# Substitutions in a minibinder against an ASCH domain-containing protein

The target is an ASCH domain-containing protein.

Target sequence: MHLLNFQSRFEQLIISGRKPHTIRAKRVDGRDPQPGDVLRLYVGLRSSRARIISQEVCEYVSDIQFLPPLADRVPQVFIGDRLLDESQVEALAYADGFQGWREMVDFIADQYGLPFTGNLIGWIHAPSYVRTQ

Starting binder sequence: MKKYLEVTDEYDVSEADSVEELKEIVREEFVEEVAAEVIEEIDEIEEEGGKFPKVKNAKIRNPKSKDDDFN

Computed backbone of the complex, before any changes:
Amino acid sequence: MHLLNFQSRFEQLIISGRKPHTIRAKRVDGRDPQPGDVLRLYVGLRSSRARIISQEVCEYVSDIQFLPPLADRVPQVFIGDRLLDESQVEALAYADGFQGWREMVDFIADQYGLPFTGNLIGWIHAPSYVRTQ
Amino acid sequence: MKKYLEVTDEYDVSEADSVEELKEIVREEFVEEVAAEVIEEIDEIEEEGGKFPKVKNAKIRNPKSKDDDFN
């Protein structure tokens, strides 16, 4: 079982099903989520007011990579070894709870730094940008 | 012996000299219900004969968050 913490602004997006995944760094101990694992989603996990959003089952875990952006261009984002096109980067950003790719990239850069390699962890059926052809 | 445990996917690493000390740290860091779940995972790792990672001099990014900085 895995405990995942979220900003309160993502809570309603998770409940409604709009936000089907999250982007996280890989664990140092290698005990990352895997398909079939239970995910307990929280707001304020490390506070005295911790509360559960929902309990989900991990559907997929994909490698995700963000390269530093070049000027004002859409950054290179990979899921596995596949480079996303601009519309896929926007779709990823919207689903992950952002208003567009710029907000997502700024969030990831601030939280983890760029370049970033981590996990895309999903608990709803994989969207098209996750599925391989 | 120092043990490192990632309590969540937030890269929270606790150093302890024993499994019992690690559990005490977890009880201090989390509300009772959450702490119980983390302790259950610690017990499962111990029962399976698993090893907690020993990461001397590991530099782990400590998230500084006023609002839990996760998407």

Everything said here about structures and binding comes from computational predictions, not measurements.

## 1. D9E, R61K and N71H

In silico, D9E, R61K and N71H together should lower affinity relative to the starting binder, our first reference. Binder D9 originally pairs with target R27, while binder R61 only grazes the surface. Binder N71 rests against target F10, F98 and F107 and hydrogen-bonds to K19, T22 and D96. The variant cannot be placed reliably, and this design alone cannot apportion blame.

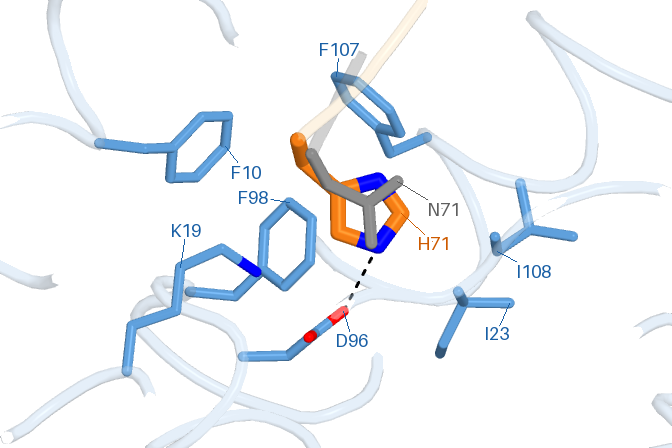
N71H near target F10, K19, D96, F98 and F107, with the old side chain gray, the new one orange and target residues blue. In every panel, a dashed line is a polar contact in that particular model; the discussion ignores those that don't recur across predictions.

## 2. E6D

With E6D in place, the binder is predicted to underperform the reference. From its loop, binder E6 forms a salt bridge with target R27 and hydrogen-bonds to the V28 backbone, but lies close to acidic D29. No dependable binding mode emerges for aspartate. I suspect it keeps the repulsion while losing the reach for the favorable contacts.

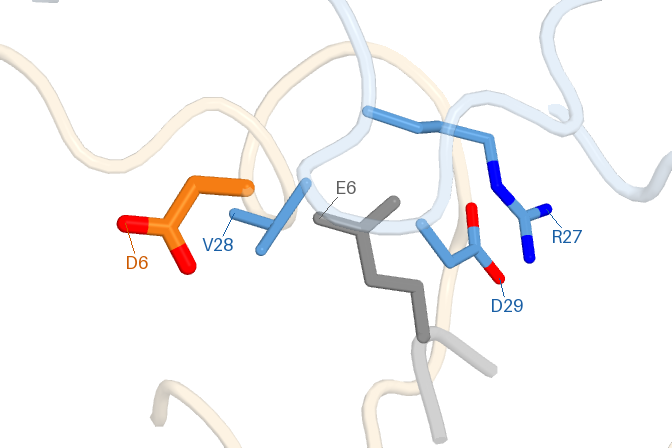
E6D overlaid on the reference pose, beside target R27, V28 and D29.

## 3. T8I, V55Y and F70N

T8I, V55Y and F70N likely make a poorer binder than the reference, by prediction. All three are loop positions: T8 meets target L3 and L45, V55 meets target V28, and F70 lies against target N5 and R24. The new complex is too uncertain to separate their effects.

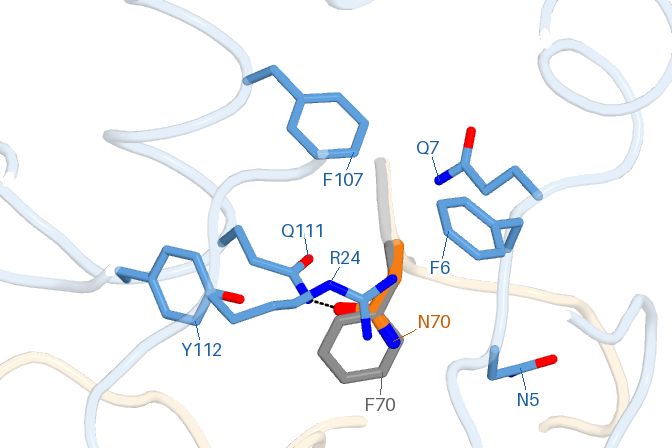
F70N with target N5, Q7 and R24 among its neighbors.

## 4. T8N

Computationally, T8N should weaken binding. Binder T8 sits against two target leucines, L3 and L45. The variant has no trustworthy placement, but the more polar asparagine lacks threonine's methyl group and plausibly suits this greasy patch less well.

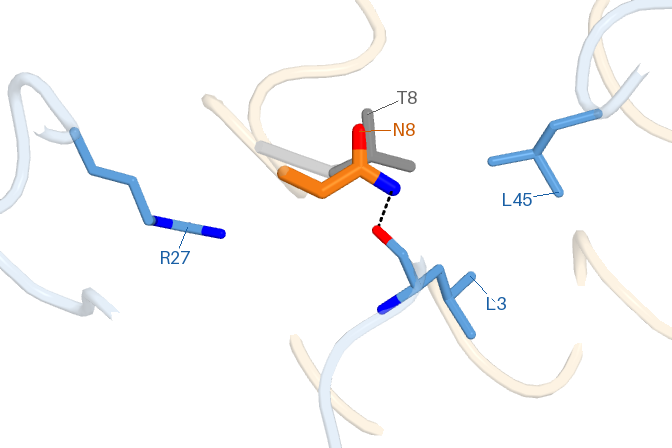
T8N beside target L3, R27 and L45.

## 5. F30K

Carrying F30K, the binder is expected to fall short of the reference. Its loop residue F30 leans on target L45 and R46. Where the variant sits is unresolved, though trading an aromatic face for a positive charge beside arginine is a reasonable explanation.

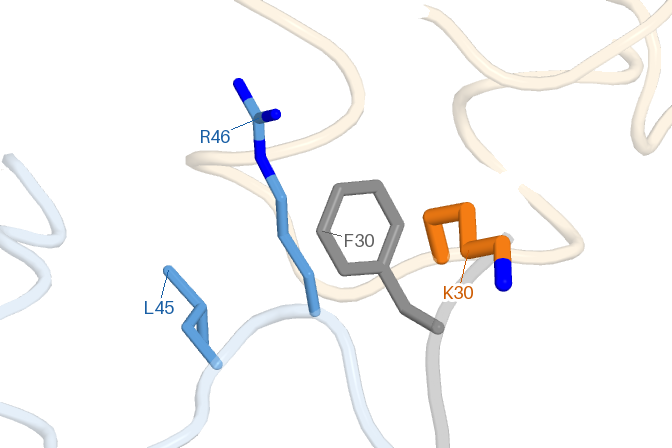
F30K next to target L45 and R46.

## 6. D9E

D9E alone gives what is likely a weaker binder in the model. Binder D9, in a loop, fits against target L4 and P33 and pairs with R27. Glutamate yields no reliable complex despite keeping the charge, so length probably matters here. It may also account for some of the loss in design 1.

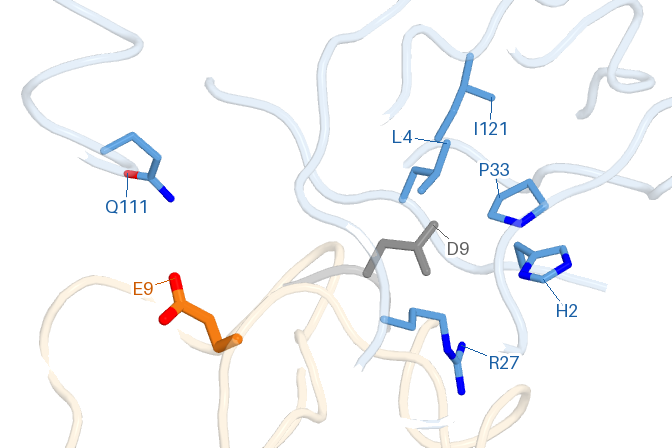
D9E overlaid on the reference pose, near target L4, R27 and P33.

## 7. S14Y, E41S and V55P

In silico, S14Y, E41S and V55P should raise affinity. On a binder strand, S14 has no persistent contact, whereas Y14 hydrogen-bonds to target R46. Helical position 41 stays marginal, and P55 keeps valine's contact with target V28, perhaps stiffening the loop.

Elsewhere, binder V7 gains a backbone hydrogen bond to target R27, and binder E29 loses its salt bridge with target R46. No single substitution can take the credit, and all three pass into the new reference.

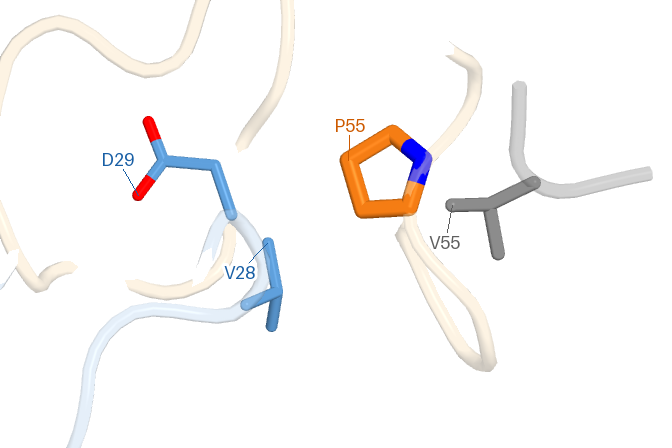
V55P beside target V28 and D29.

## 8. E6Q

With E6Q in place, the binder is predicted to outbind the reference. Binder Q6 gives up the salt bridge with target R27 and some packing against V28, but retains hydrogen bonds to the V28 and D29 backbones. Removing the negative charge beside target D29 seems to outweigh those losses. This fits E6D, which keeps the charge and shortens the reach. Q6 is carried forward.

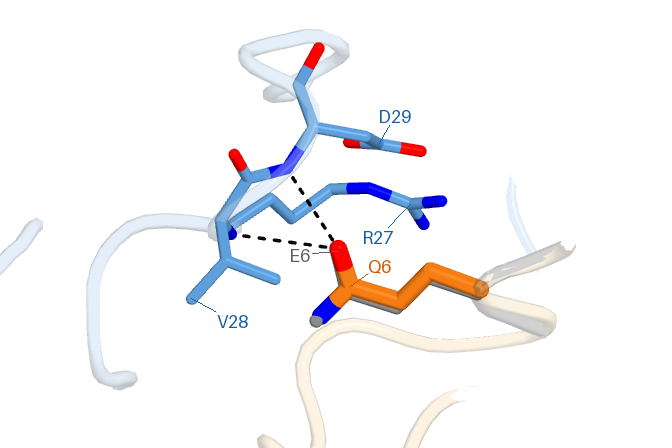
E6Q against target R27, V28 and D29.

## 9. Q6R, D9Y and V31Y

Q6R, D9Y and V31Y make a binder computed to be far poorer than the reference. They replace the hydrogen-bonding glutamine, an aspartate that now pairs with target R24, and a small loop residue against target S48. Each adds bulk, but without a credible model of the complex the cause remains open.

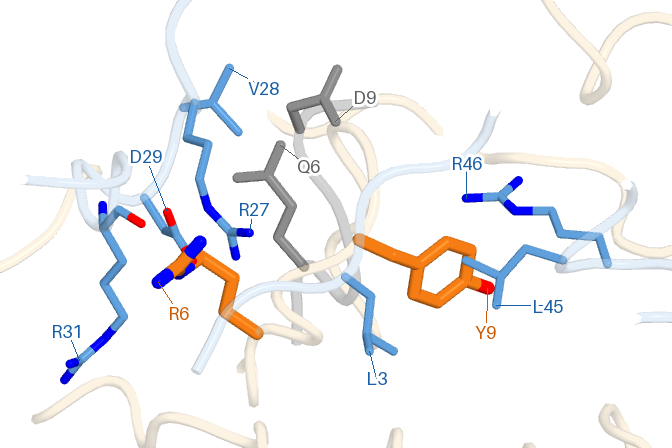
D9Y and Q6R overlaid on the reference pose, with target residues including R27, V28, D29 and R46.

## 10. Y11W, V38Y and R61W

By calculation, Y11W, V38Y and R61W should reduce affinity. Binder W11 adds target A25 to the existing Y112 contact, helical Y38 engages target L3 more fully, and W61 lies against target R46 without arginine's like charge. These look like gains, but binder Q6 loses its hold on target D29, and binder T8 leaves target L3. The larger rings may be displacing the binder's N-terminal loop.

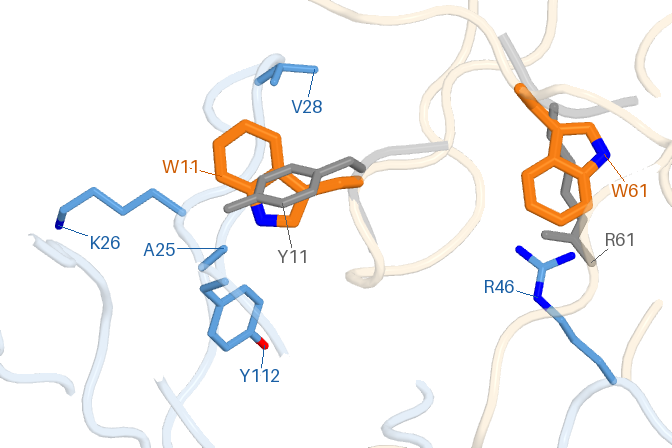
Y11W and R61W near target A25, R46 and Y112.

## 11. E37D

With E37D, the binder is expected to bind more tightly than the reference. Its helical residue 37 keeps the salt bridge with target R40, the hydrogen bond to Y42 and the contact with M1, and now also meets L3. Binder V38 settles against target L3 too, while binder E40 reaches target M1 and R40. The shorter acid apparently lets the helix seat more closely. This design becomes the reference.

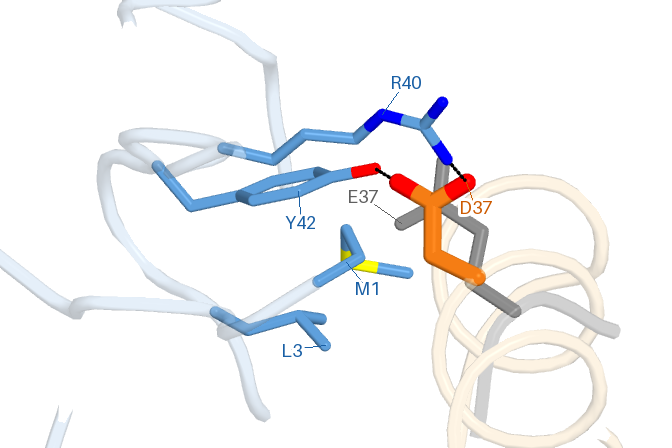
E37D among target M1, L3, R40 and Y42.

## 12. V38W

V38W likely gives a much poorer binder, according to the prediction. Tryptophan touches target L3 as valine does, and polar contacts even appear elsewhere, so the contacts do not explain the drop. A large ring may fit badly under the helix, which would also agree with the design containing V38Y.

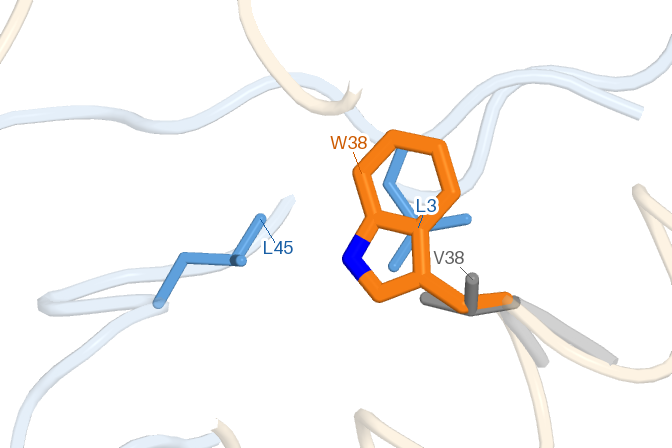
V38W beside target L3 and L45.

## 13. Y11F

In silico, Y11F should leave affinity about unchanged. Binder Y11 only brushes target A25, K26 and V28, while phenylalanine lies against target R46. The hydroxyl seems dispensable in this loop, and the reference keeps Y11.

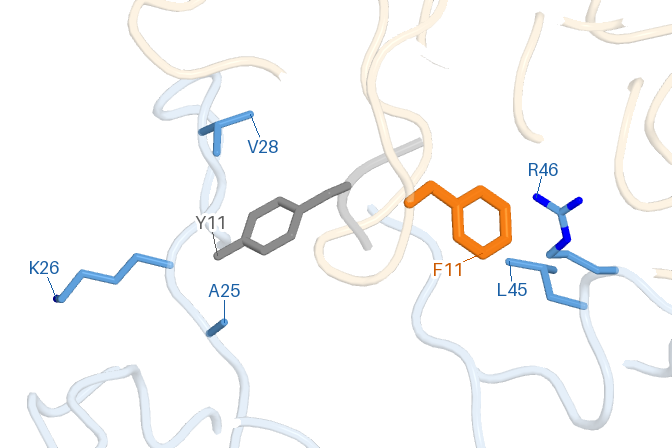
Y11F with target A25, K26, V28 and R46.

## 14. E44Q

With E44Q in place, the modelled binder appears to match the reference. Either side chain hydrogen-bonds from the helix to the backbone of target M1, so the charge probably contributes little. Binder E44 stays.

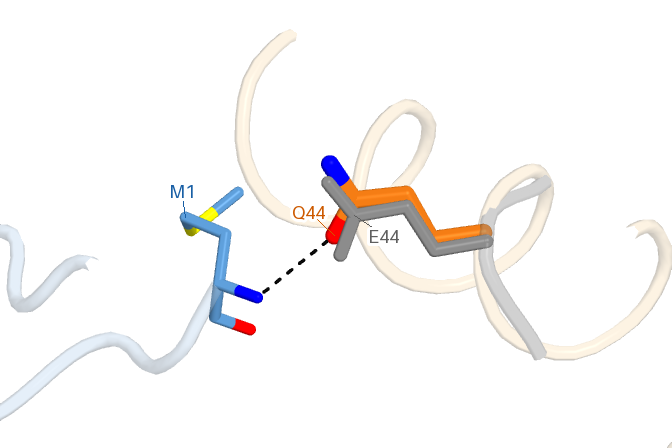
E44Q next to target M1.

## 15. D12I, F30Y and V31Y

D12I, F30Y and V31Y produce a far weaker predicted binder than the reference. Binder I12 and Y30 both contact target R46, the tyrosine adding a hydrogen bond, and binder Y31 spreads from target S48 onto S47. Binder D37, however, loses target M1. Crowding or the loss of an acid near target R46 could be responsible, but the effects are entangled.

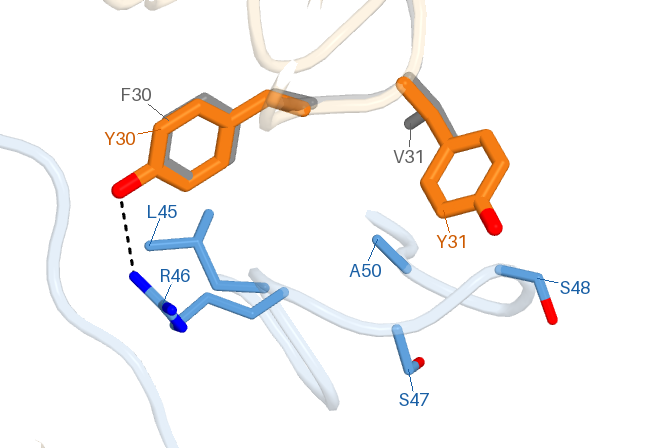
V31Y and F30Y along target L45, R46, S47 and S48.

## 16. D37Y

Computationally, D37Y should lower affinity sharply. Tyrosine hydrogen-bonds to target R40 but forfeits the salt bridge, the bond to Y42 and the contact with L3. Binder V38 and E40 also come away from target L3 and M1, respectively. A bulky, neutral residue seems to undo the close seating that aspartate allows.

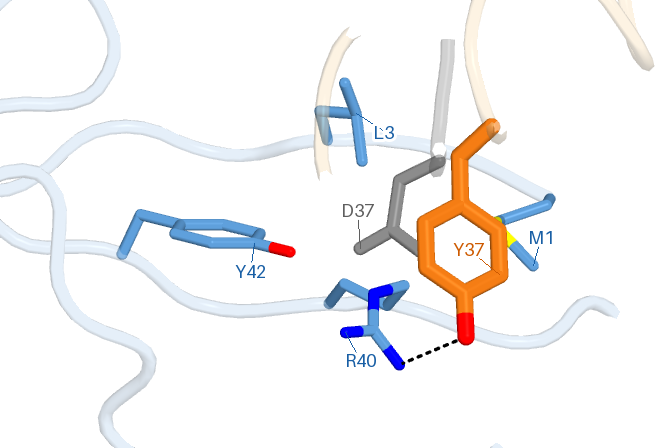
D37Y among target M1, L3, R40 and Y42.

## 17. D12N

With D12N, the binder is predicted to trail the reference. Both loop residues merely skim target R46, so direct contacts explain little, although binder D37 loses its packing against target M1 and L3. Longer-range attraction to the arginine may matter, consistent with the design containing D12I.

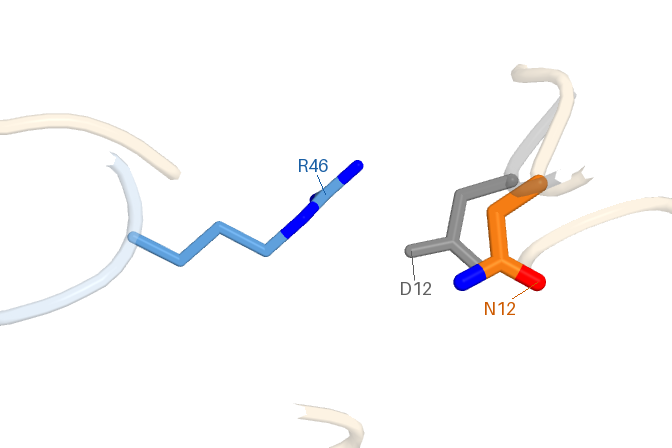
D12N near target R46.

## What this target wants from a binder

The best of the series is design 11, which carries E6Q, S14Y, E37D, E41S and V55P. It is predicted to bind far better than the start, with a confidently modelled interface.

Final binder sequence: MKKYLQVTDEYDVYEADSVEELKEIVREEFVEEVAADVIESIDEIEEEGGKFPKPKNAKIRNPKSKDDDFN

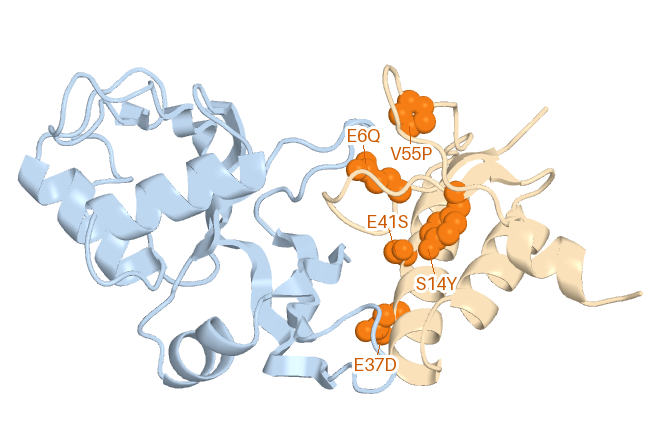
The whole final complex, with the target pale blue, the binder pale orange and side chains that differ from the start as orange spheres.

The predictions favor a binder helix with compact side chains facing target M1, L3, R40 and Y42. That means a short acid at binder position 37 and valine at 38, supported by V34 and E40. Along target R27 to D29, they favor a neutral, hydrogen-bonding glutamine at binder position 6.

In the binder's loops, they prefer threonine at 8 against target L3, aspartate at 9 beside a target arginine, and aspartate at 12 and phenylalanine at 30 near target R46. Binder Y14, S41 and P55 are supported only as a set, while positions 11 and 44 tolerate conservative substitutions.

The predictions argue against an acid at binder position 6, large rings at 37 or 38, lysine at 30 and neutralizing 12. Added local contacts are a poor guide on their own, since several bulkier designs gain them and still fare worse.